Interviewer: The target is the DUF2007 domain-containing protein from Gammaproteobacteria bacterium.
Target sequence: MFSRIAYSTDIAEFVLMTALLRDHGIEVLDMMRAGHVSIAGVDHGFYVQVPESQMIKARRWLTDSEFSHCVITEKTG
Starting binder, a minibinder: MSLEERFESAREYFDENGFEIERFLRLLRGYIRIKRRNGLNAETIENVKNSARESLAEHFEELGMSDEEIDEFLDELIDEVLEEEEAAQ

Computed backbone of the complex, before any changes:
């Protein structure tokens, strides 16, 4: 089961977030397997999706990175 | 067309299609800086290249770039950043 842990409308951020997580042994659902093809900068965003078992670790890595602003919180606000 | 001319065309294409190369390089500089604190290795670079290939697959296909050209293009971008970060250390 994959869960969304981050979001960005910037494909450059998405590329680096996925690289970061994979560098730490976290599985990231690639865009081709997800069946989503987005054109960067055209009102479409990119969700970073990881297995539920790795969600906490993945969020921690992103929060400790320059991509902390992309992390999806479970609560509003 | 020469490799350099193809890379210039690729940069223009990306800028016009929502992938601003200079922004990517700026983000990559920060990324590499953080990774150097923990020991930058070849796997780190490979993961960046693989993520870029996956995310930009349609862009590279539209540009008609071969796998070898894509690899060289991504290496050029990464090398640009690595040289800059070395000098900024």
């Amino acid at each position: 089961m994959f869960s969304r842990i981050a979001y960005s409308t910037d494909i450059a951020e998405f590329v680096l977030m996925t690289a970061l997580l994979r560098d730490h042994g976290i599985e990231v659902l690639d865009m081709m397997r997800a069946g989503h093809v987005s054109i960067a900068g055209v009102d479409h965003g990119f969700y970073v999706q990881v297995p539920e078992s790795q969600m906490i670790k993945a969020r921690r890595w992103l929060t400790d990175s320059e991509f902390s602003h992309c992390v999806i919180t479970e609560k509003t606000g | 067309m020469s490799l350099e001319e193809r890379f210039e065309s690729a940069r223009e294409y990306f800028d016009e299609n929502g992938f601003e190369i200079e922004r990517f390089l700026r983000l990559l500089r920060g990324y590499i800086r953080i990774k150097r604190r923990n020991g930058l290795n070849a796997e780190t670079i490979e993961n960046v290249k693989n993520s870029a290939r996956e995310s930009l697959a349609e862009h590279f296909e539209e540009l008609g770039m071969s796998d070898e050209e894509i690899d060289e293009f991504l290496d050029e971008l990464i090398d640009e950043v690595l040289e800059e970060e070395e000098a900024a250390q």
Every structure and binding effect discussed here is a computer prediction; none of these proteins has been made or tested. The first mutant combines G30I, Y31F and E58F. What do the old residues touch?

Designer: On helix 2, Gly30 only grazes the target's Glu66, while Tyr31 lies against the target's Leu16 and Leu20 and hydrogen-bonds to Leu20's backbone. Glu58, on helix 3, has no steady contact. The mutant ranks about level with the starting design, which stays the baseline. Phe31 keeps the two leucines and adds the target's Phe67, but has no hydroxyl for the hydrogen bond. That gain and loss may roughly cancel.

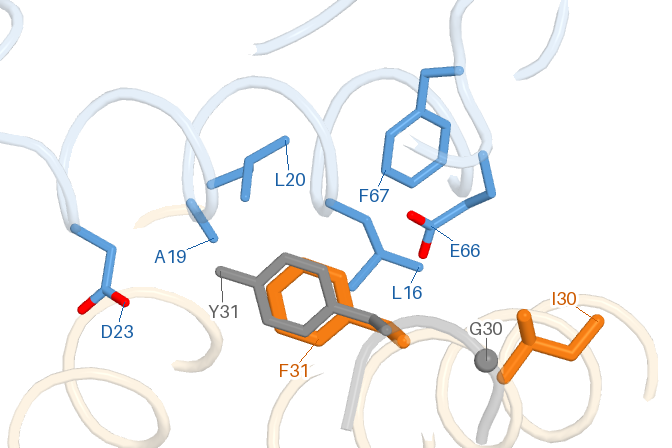
Y31F and G30I near the target's Leu16, Leu20, Glu66 and Phe67, with old side chains gray, new ones orange and target residues blue. The close-ups each come from a single predicted structure, whose polar contacts are dashed; only those that persist from model to model count as bonds in the text.

Interviewer: Next, E43K, T44N and S51W, all on helix 3.

Designer: Glu43 sits at the edge of the target's Asp23, and Thr44 hydrogen-bonds to that aspartate. Ser51 nestles against the target's Val15 and Ala19, with hydrogen bonds to Thr18, Arg22 and Ala19's backbone. By the score, the mutant is far inferior to the baseline, which stays. The model no longer settles on a binding arrangement, so no new contacts can be read. Tryptophan is probably too bulky for serine's snug position, though the three changes aren't separated.

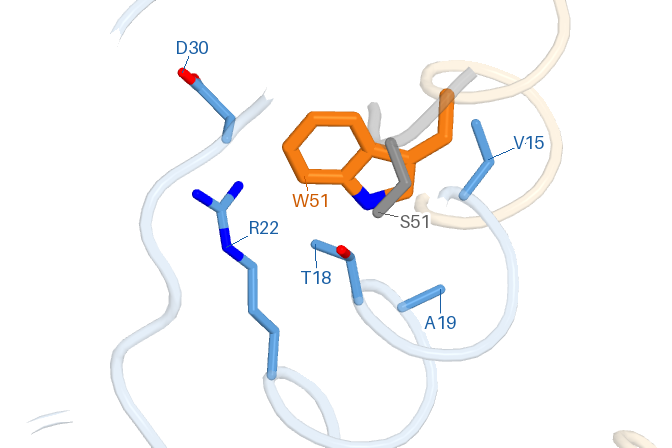
S51W beside the target's Val15, Thr18, Ala19 and Arg22.

Interviewer: Then D15N on helix 1 with E72A on helix 4.

Designer: Neither old residue has a steady contact with the target. The mutant is predicted to bind more tightly than the baseline, so both changes are carried forward. Asn15 and Ala72 don't touch the target either. Each change removes a negative charge, but the contacts don't explain the gain.

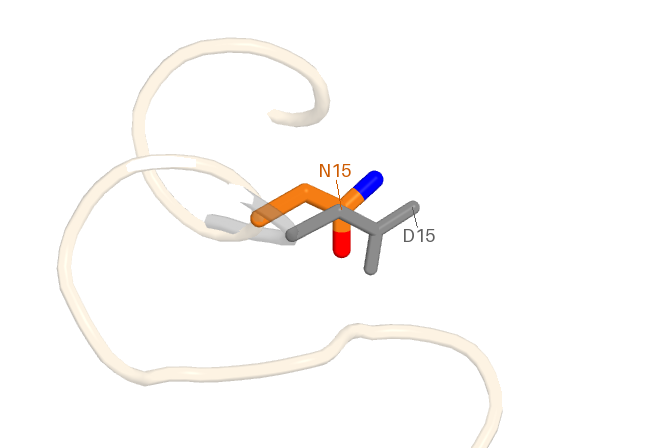
D15N on helix 1, with no target residue close enough to be drawn.

Interviewer: On that new baseline, what about F19W, V48S and S55D?

Designer: Phe19, in a loop, covers the target's Ile11 and Ala12. On helix 3, Val48 rests on Leu16, and Ser55 on Ile11 and Phe14. Together the changes are predicted to destabilize the complex badly, and the baseline stands. No reliable interface remains to inspect. One likely problem is Asp55, which brings a charge to greasy Ile11 and Phe14.

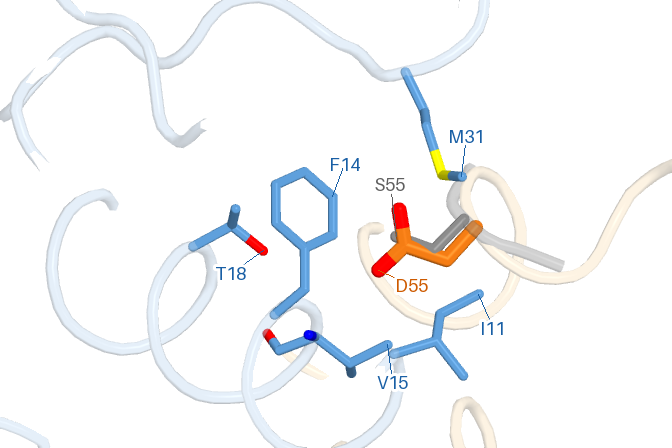
S55D laid onto the earlier design's pose, near the target's Ile11, Phe14 and Val15.

Interviewer: L28E and L56F?

Designer: Leu28, on helix 2, makes slight contact with the target's Leu16; Leu56, on helix 3, packs against Ile11. This mutant ranks far worse, leaving the baseline in place. Its predicted placement is too uncertain to give new contacts. Glu28 would put a charge near an oily leucine, a plausible cost, but Phe56 could also contribute.

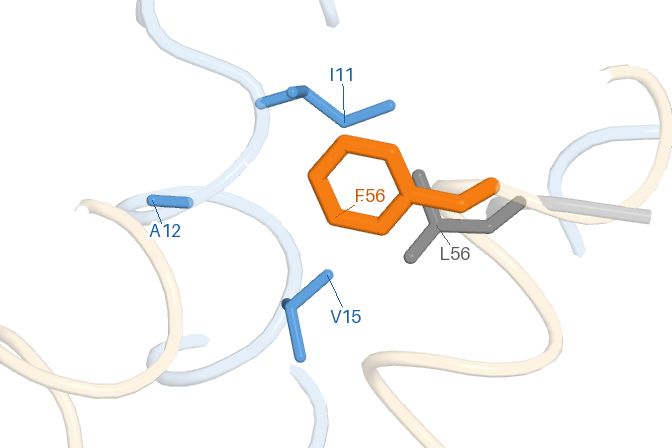
L56F laid onto the earlier design's pose, near the target's Ile11, Ala12 and Val15.

Interviewer: Now S9E, I34R and N47W.

Designer: Ser9, on helix 1, touches nothing on the target. Ile34, on helix 2, just reaches Glu66. Asn47, on helix 3, sits against Ala19 and Arg22 and hydrogen-bonds to Asp23. The trio is predicted to strengthen binding, and becomes the new baseline. Arg34 now forms a salt bridge with the target's Glu66 and packs against Ser65; Trp47 covers Ala19, Arg22 and Asp23. Glu9 still has no contact. Opposite charges at Arg34 and a broader surface at Trp47 probably help, but their shares are unknown.

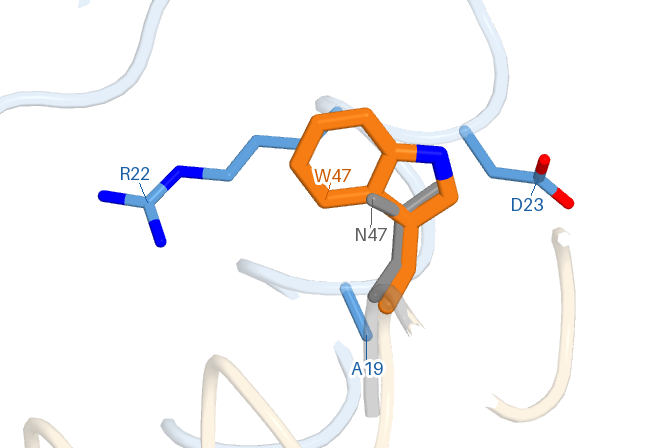
N47W against the target's Ala19, Arg22 and Asp23.

Interviewer: From there, T44I, E46R and E86A?

Designer: Thr44 hydrogen-bonds to the target's Asp23; Glu46, on helix 3, and Glu86, on helix 4, have no steady contact. The mutant is predicted to bind much more weakly, so the baseline holds. Ile44 still leans on Asp23 but can't hydrogen-bond through its side chain. Elsewhere, the binder's Tyr31 loses its contacts with Leu16 and Phe67 and its hydrogen bond to Leu20's backbone. An oily side chain facing an acid is a likely part of the problem.

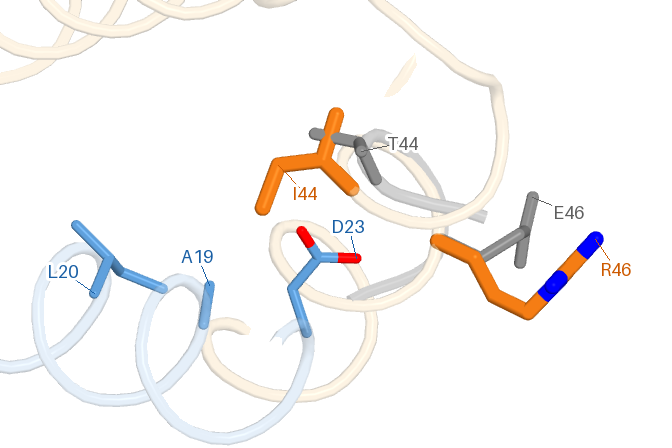
T44I and E46R, with the target's Ala19, Leu20 and Asp23.

Interviewer: E54K with L56Q, both on helix 3?

Designer: Glu54 forms a salt bridge with the target's Arg22, and Leu56 packs on Ile11. By the score this pair is far inferior, and the baseline is kept. The computed pose is too doubtful to read. Lys54 would set positive against positive at Arg22, while Gln56 would offer a polar group to an oily isoleucine; either could hurt.

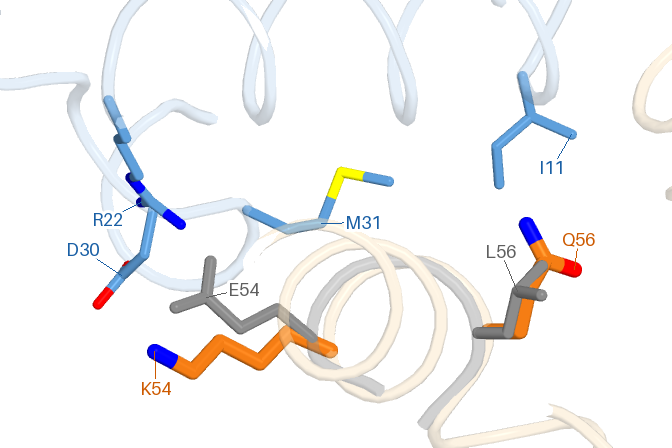
E54K and L56Q laid onto the earlier design's pose, near the target's Ile11, Arg22 and Asp30.

Interviewer: E8P on helix 1, and E58K on helix 3?

Designer: Neither glutamate steadily touches the target. Even so, the mutant ranks far worse, and the baseline remains. The model loses confidence in how the partners dock. The contacts can't explain this; proline often disrupts helices, so Pro8 may harm the binder's own fold.

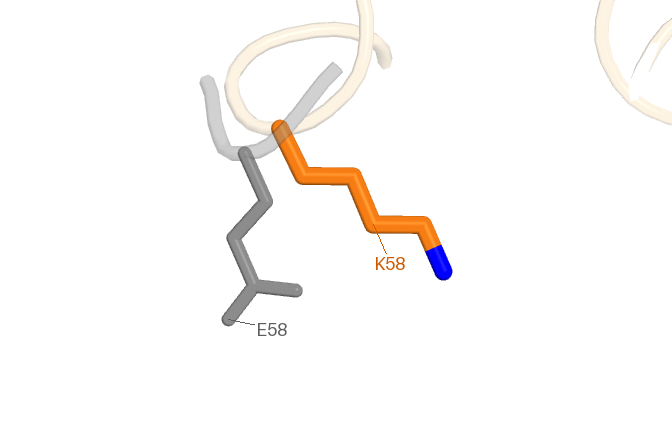
E58K laid onto the earlier design's pose, with no target residue close enough to be drawn.

Interviewer: F19T, W47Y and L56Y?

Designer: Phe19 covers the target's Ile11 and Ala12, Trp47 spans Ala19, Arg22 and Asp23, and Leu56 meets Ile11. The combination is predicted to weaken binding severely, so nothing carries forward. No trustworthy contacts emerge. Thr19 is smaller and more polar than phenylalanine, which probably costs oily contact, but all three positions touch the target and the blame can't be divided.

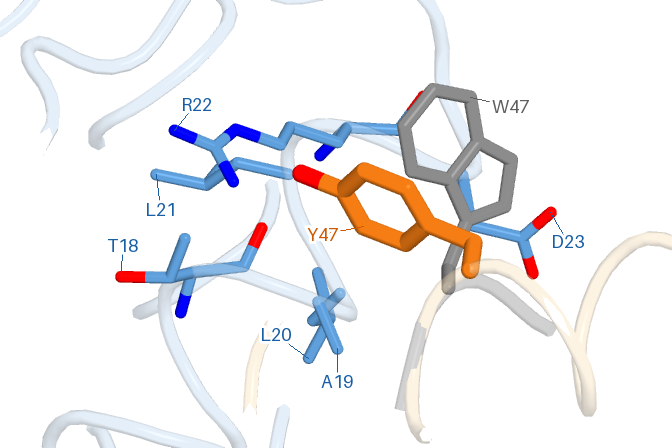
W47Y laid onto the earlier design's pose, near the target's Ala19, Arg22 and Asp23.

Interviewer: L27A, R34N and L56M?

Designer: On helix 2, Leu27 packs against the target's Ala12 and Glu13, and Arg34 pairs with Glu66 while resting on Ser65. Leu56 again sits on Ile11. A large predicted destabilization follows, and the baseline survives. The new side chains can't be placed with confidence. Ala27 has less surface to offer and Asn34 has no charge for Glu66, so either may contribute.

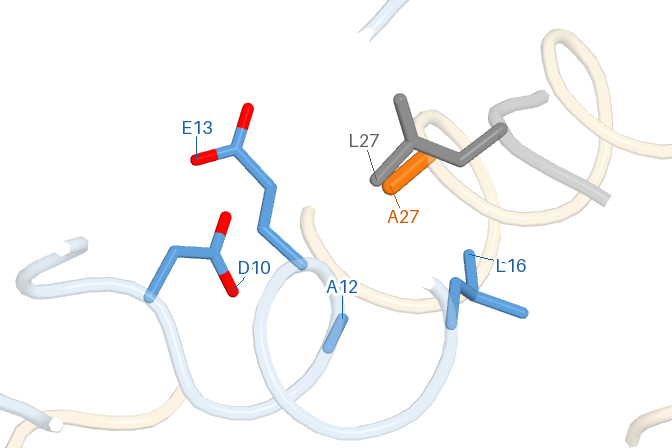
L27A near the target's Ala12, Glu13 and Leu16.

Interviewer: G18Y, G30H and R34L?

Designer: Gly18, in the loop, lightly meets the target's Ile11, and Gly30 does the same at Glu66. Arg34 holds its salt bridge to Glu66 and packs on Ser65. This mutant is far inferior by the score; the baseline is unchanged. Its interface can't be read reliably. Leu34 gives up the positive charge, a probable loss, though two glycines also become much larger.

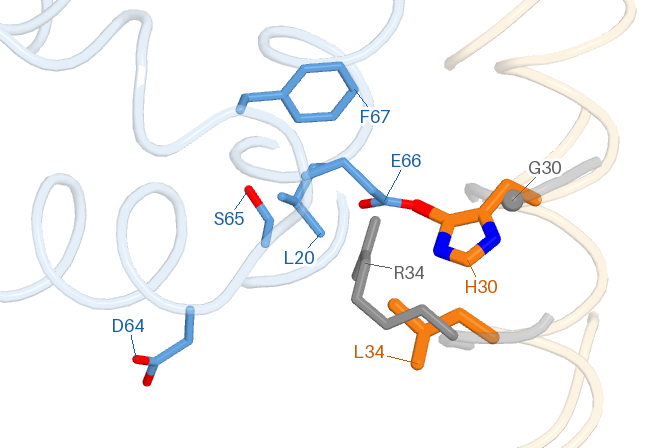
R34L and G30H near the target's Ser65, Glu66 and Phe67.

Interviewer: F19V, R23K and L28Y?

Designer: Phe19 lies on the target's Ile11 and Ala12. Arg23, on helix 2, forms salt bridges with Asp10 and Glu13, and Leu28 skims Leu16. The mutant is predicted to bind far more weakly, and the baseline stays. No dependable pose shows what replaces those contacts. Lys23 keeps the positive charge, so charge loss isn't the answer there; Val19's smaller, non-aromatic side chain is one candidate.

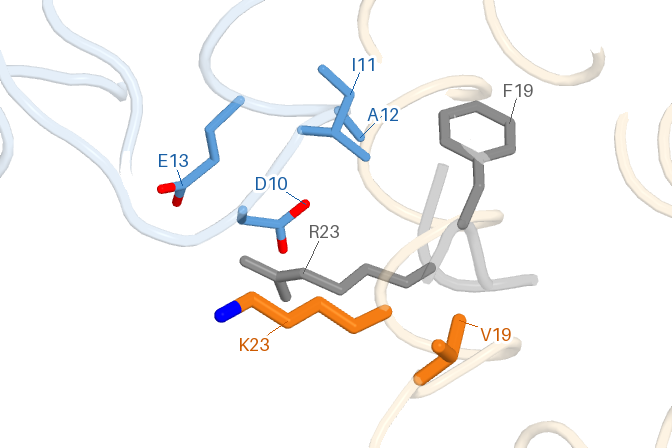
R23K and F19V near the target's Asp10, Ile11, Ala12 and Glu13.

Interviewer: F24I and S55F?

Designer: Phe24, on helix 2, packs against the target's Ala12 and Leu16; Ser55 touches Ile11 and Phe14. The pair ranks far worse, so the baseline continues. The predicted docking is again unclear. Phe55 suits oily neighbors by polarity, so its size is the likelier difficulty, while Ile24 loses an aromatic ring.

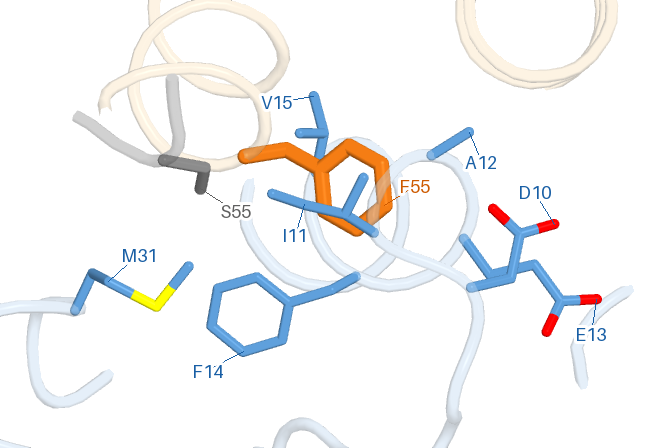
S55F laid onto the earlier design's pose, near the target's Ile11, Phe14 and Val15.

Interviewer: F24L with K35L, both on helix 2?

Designer: Phe24 has the same contacts as before, and Lys35 forms a salt bridge with the target's Asp23. The complex is predicted to be strongly destabilized, and the baseline keeps its place. No firm new contacts can be assigned. Leu35 can't pair with Asp23's negative charge, which probably matters, but Leu24 also removes an aromatic ring.

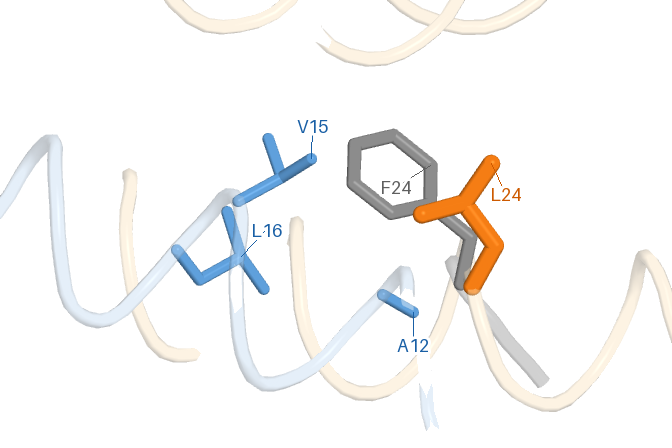
F24L near the target's Ala12, Val15 and Leu16.

Interviewer: E4R, T44I and E86A?

Designer: Thr44 hydrogen-bonds to Asp23; Glu4, on helix 1, and Glu86 don't steadily touch the target. By the score, this is a far inferior mutant, and the baseline stands. Ile44 packs on the target's Ala19 and Asp23 without the hydrogen bond, and Tyr31 again loses Leu16, Phe67 and its bond to Leu20's backbone. Losing threonine's polar group is a likely cause, though E86A also accompanied T44I earlier.

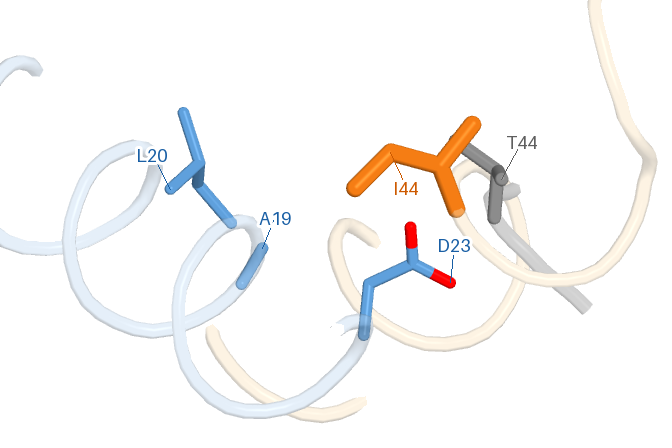
T44I near the target's Ala19, Leu20 and Asp23.

Interviewer: And R34A with W47N?

Designer: Arg34 pairs with Glu66 and packs on Ser65; Trp47 covers Ala19, Arg22 and Asp23. The mutant ranks worse, though not drastically, and the baseline stays. Ala34 makes no steady contact, while Asn47 keeps Ala19 and hydrogen-bonds to Asp23. Losing both a charge partner and a broad aromatic surface probably explains it, with the two effects still unseparated.

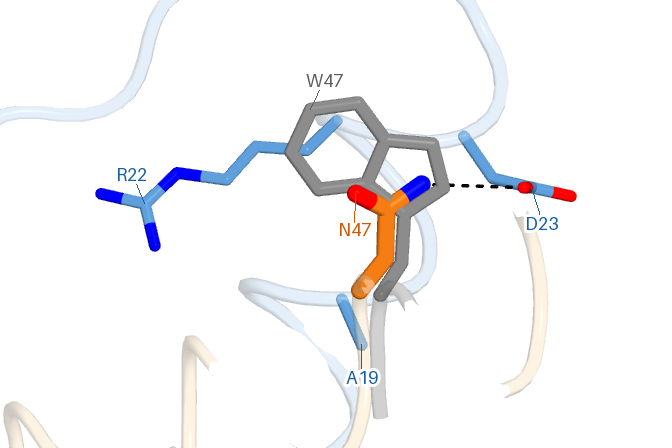
W47N near the target's Ala19, Arg22 and Asp23.

Interviewer: Which design finishes best?

Designer: The baseline carrying D15N, E72A, S9E, I34R and N47W. It ranks far better than the starting design.
Final binder: MSLEERFEEAREYFNENGFEIERFLRLLRGYIRRKRRNGLNAETIEWVKNSARESLAEHFEELGMSDEEIDAFLDELIDEVLEEEEAAQ

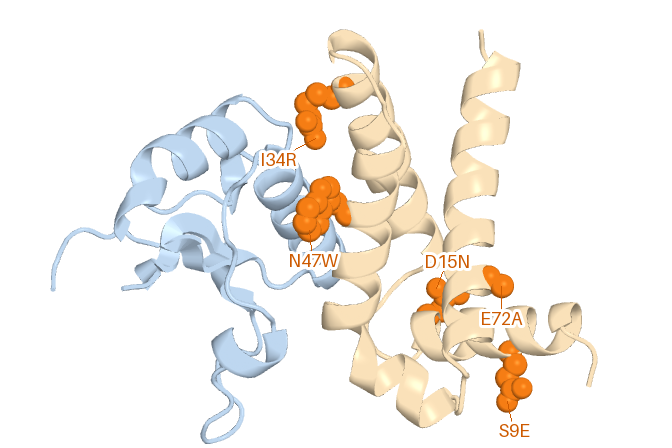
The whole final complex, target pale blue and binder pale orange, with side chains that differ from the start as orange spheres.

Interviewer: So what does this target want from a binder?

Designer: The predictions favor an oily patch ringed by matched charges. Phe19, Phe24, Leu27, Val48 and Leu56 cover the target's Ile11, Ala12 and Leu16. Every replacement tried at these positions falls far behind, even oily ones, but always alongside other changes.

Around that patch, positive side chains suit the target's acids: Arg23 at Asp10 and Glu13, Arg34 at Glu66, and Lys35 at Asp23. Every mutant that removes Arg34's charge does worse. Glu54 suits the target's Arg22. Thr44 should stay polar toward Asp23, since both mutants with isoleucine there fare far worse. Trp47 looks useful for its breadth, and Tyr31 tolerates phenylalanine in a mutant that ranks level.

Keep Ser51 and Ser55 small where they meet the target's helices, and avoid placing charge against oily residues or like charges together. Be careful away from the interface too: D15N with E72A helps and E8P with E58K hurts, with no contact to explain either. Most of these lessons come from combined changes, so testing them singly is the natural next step.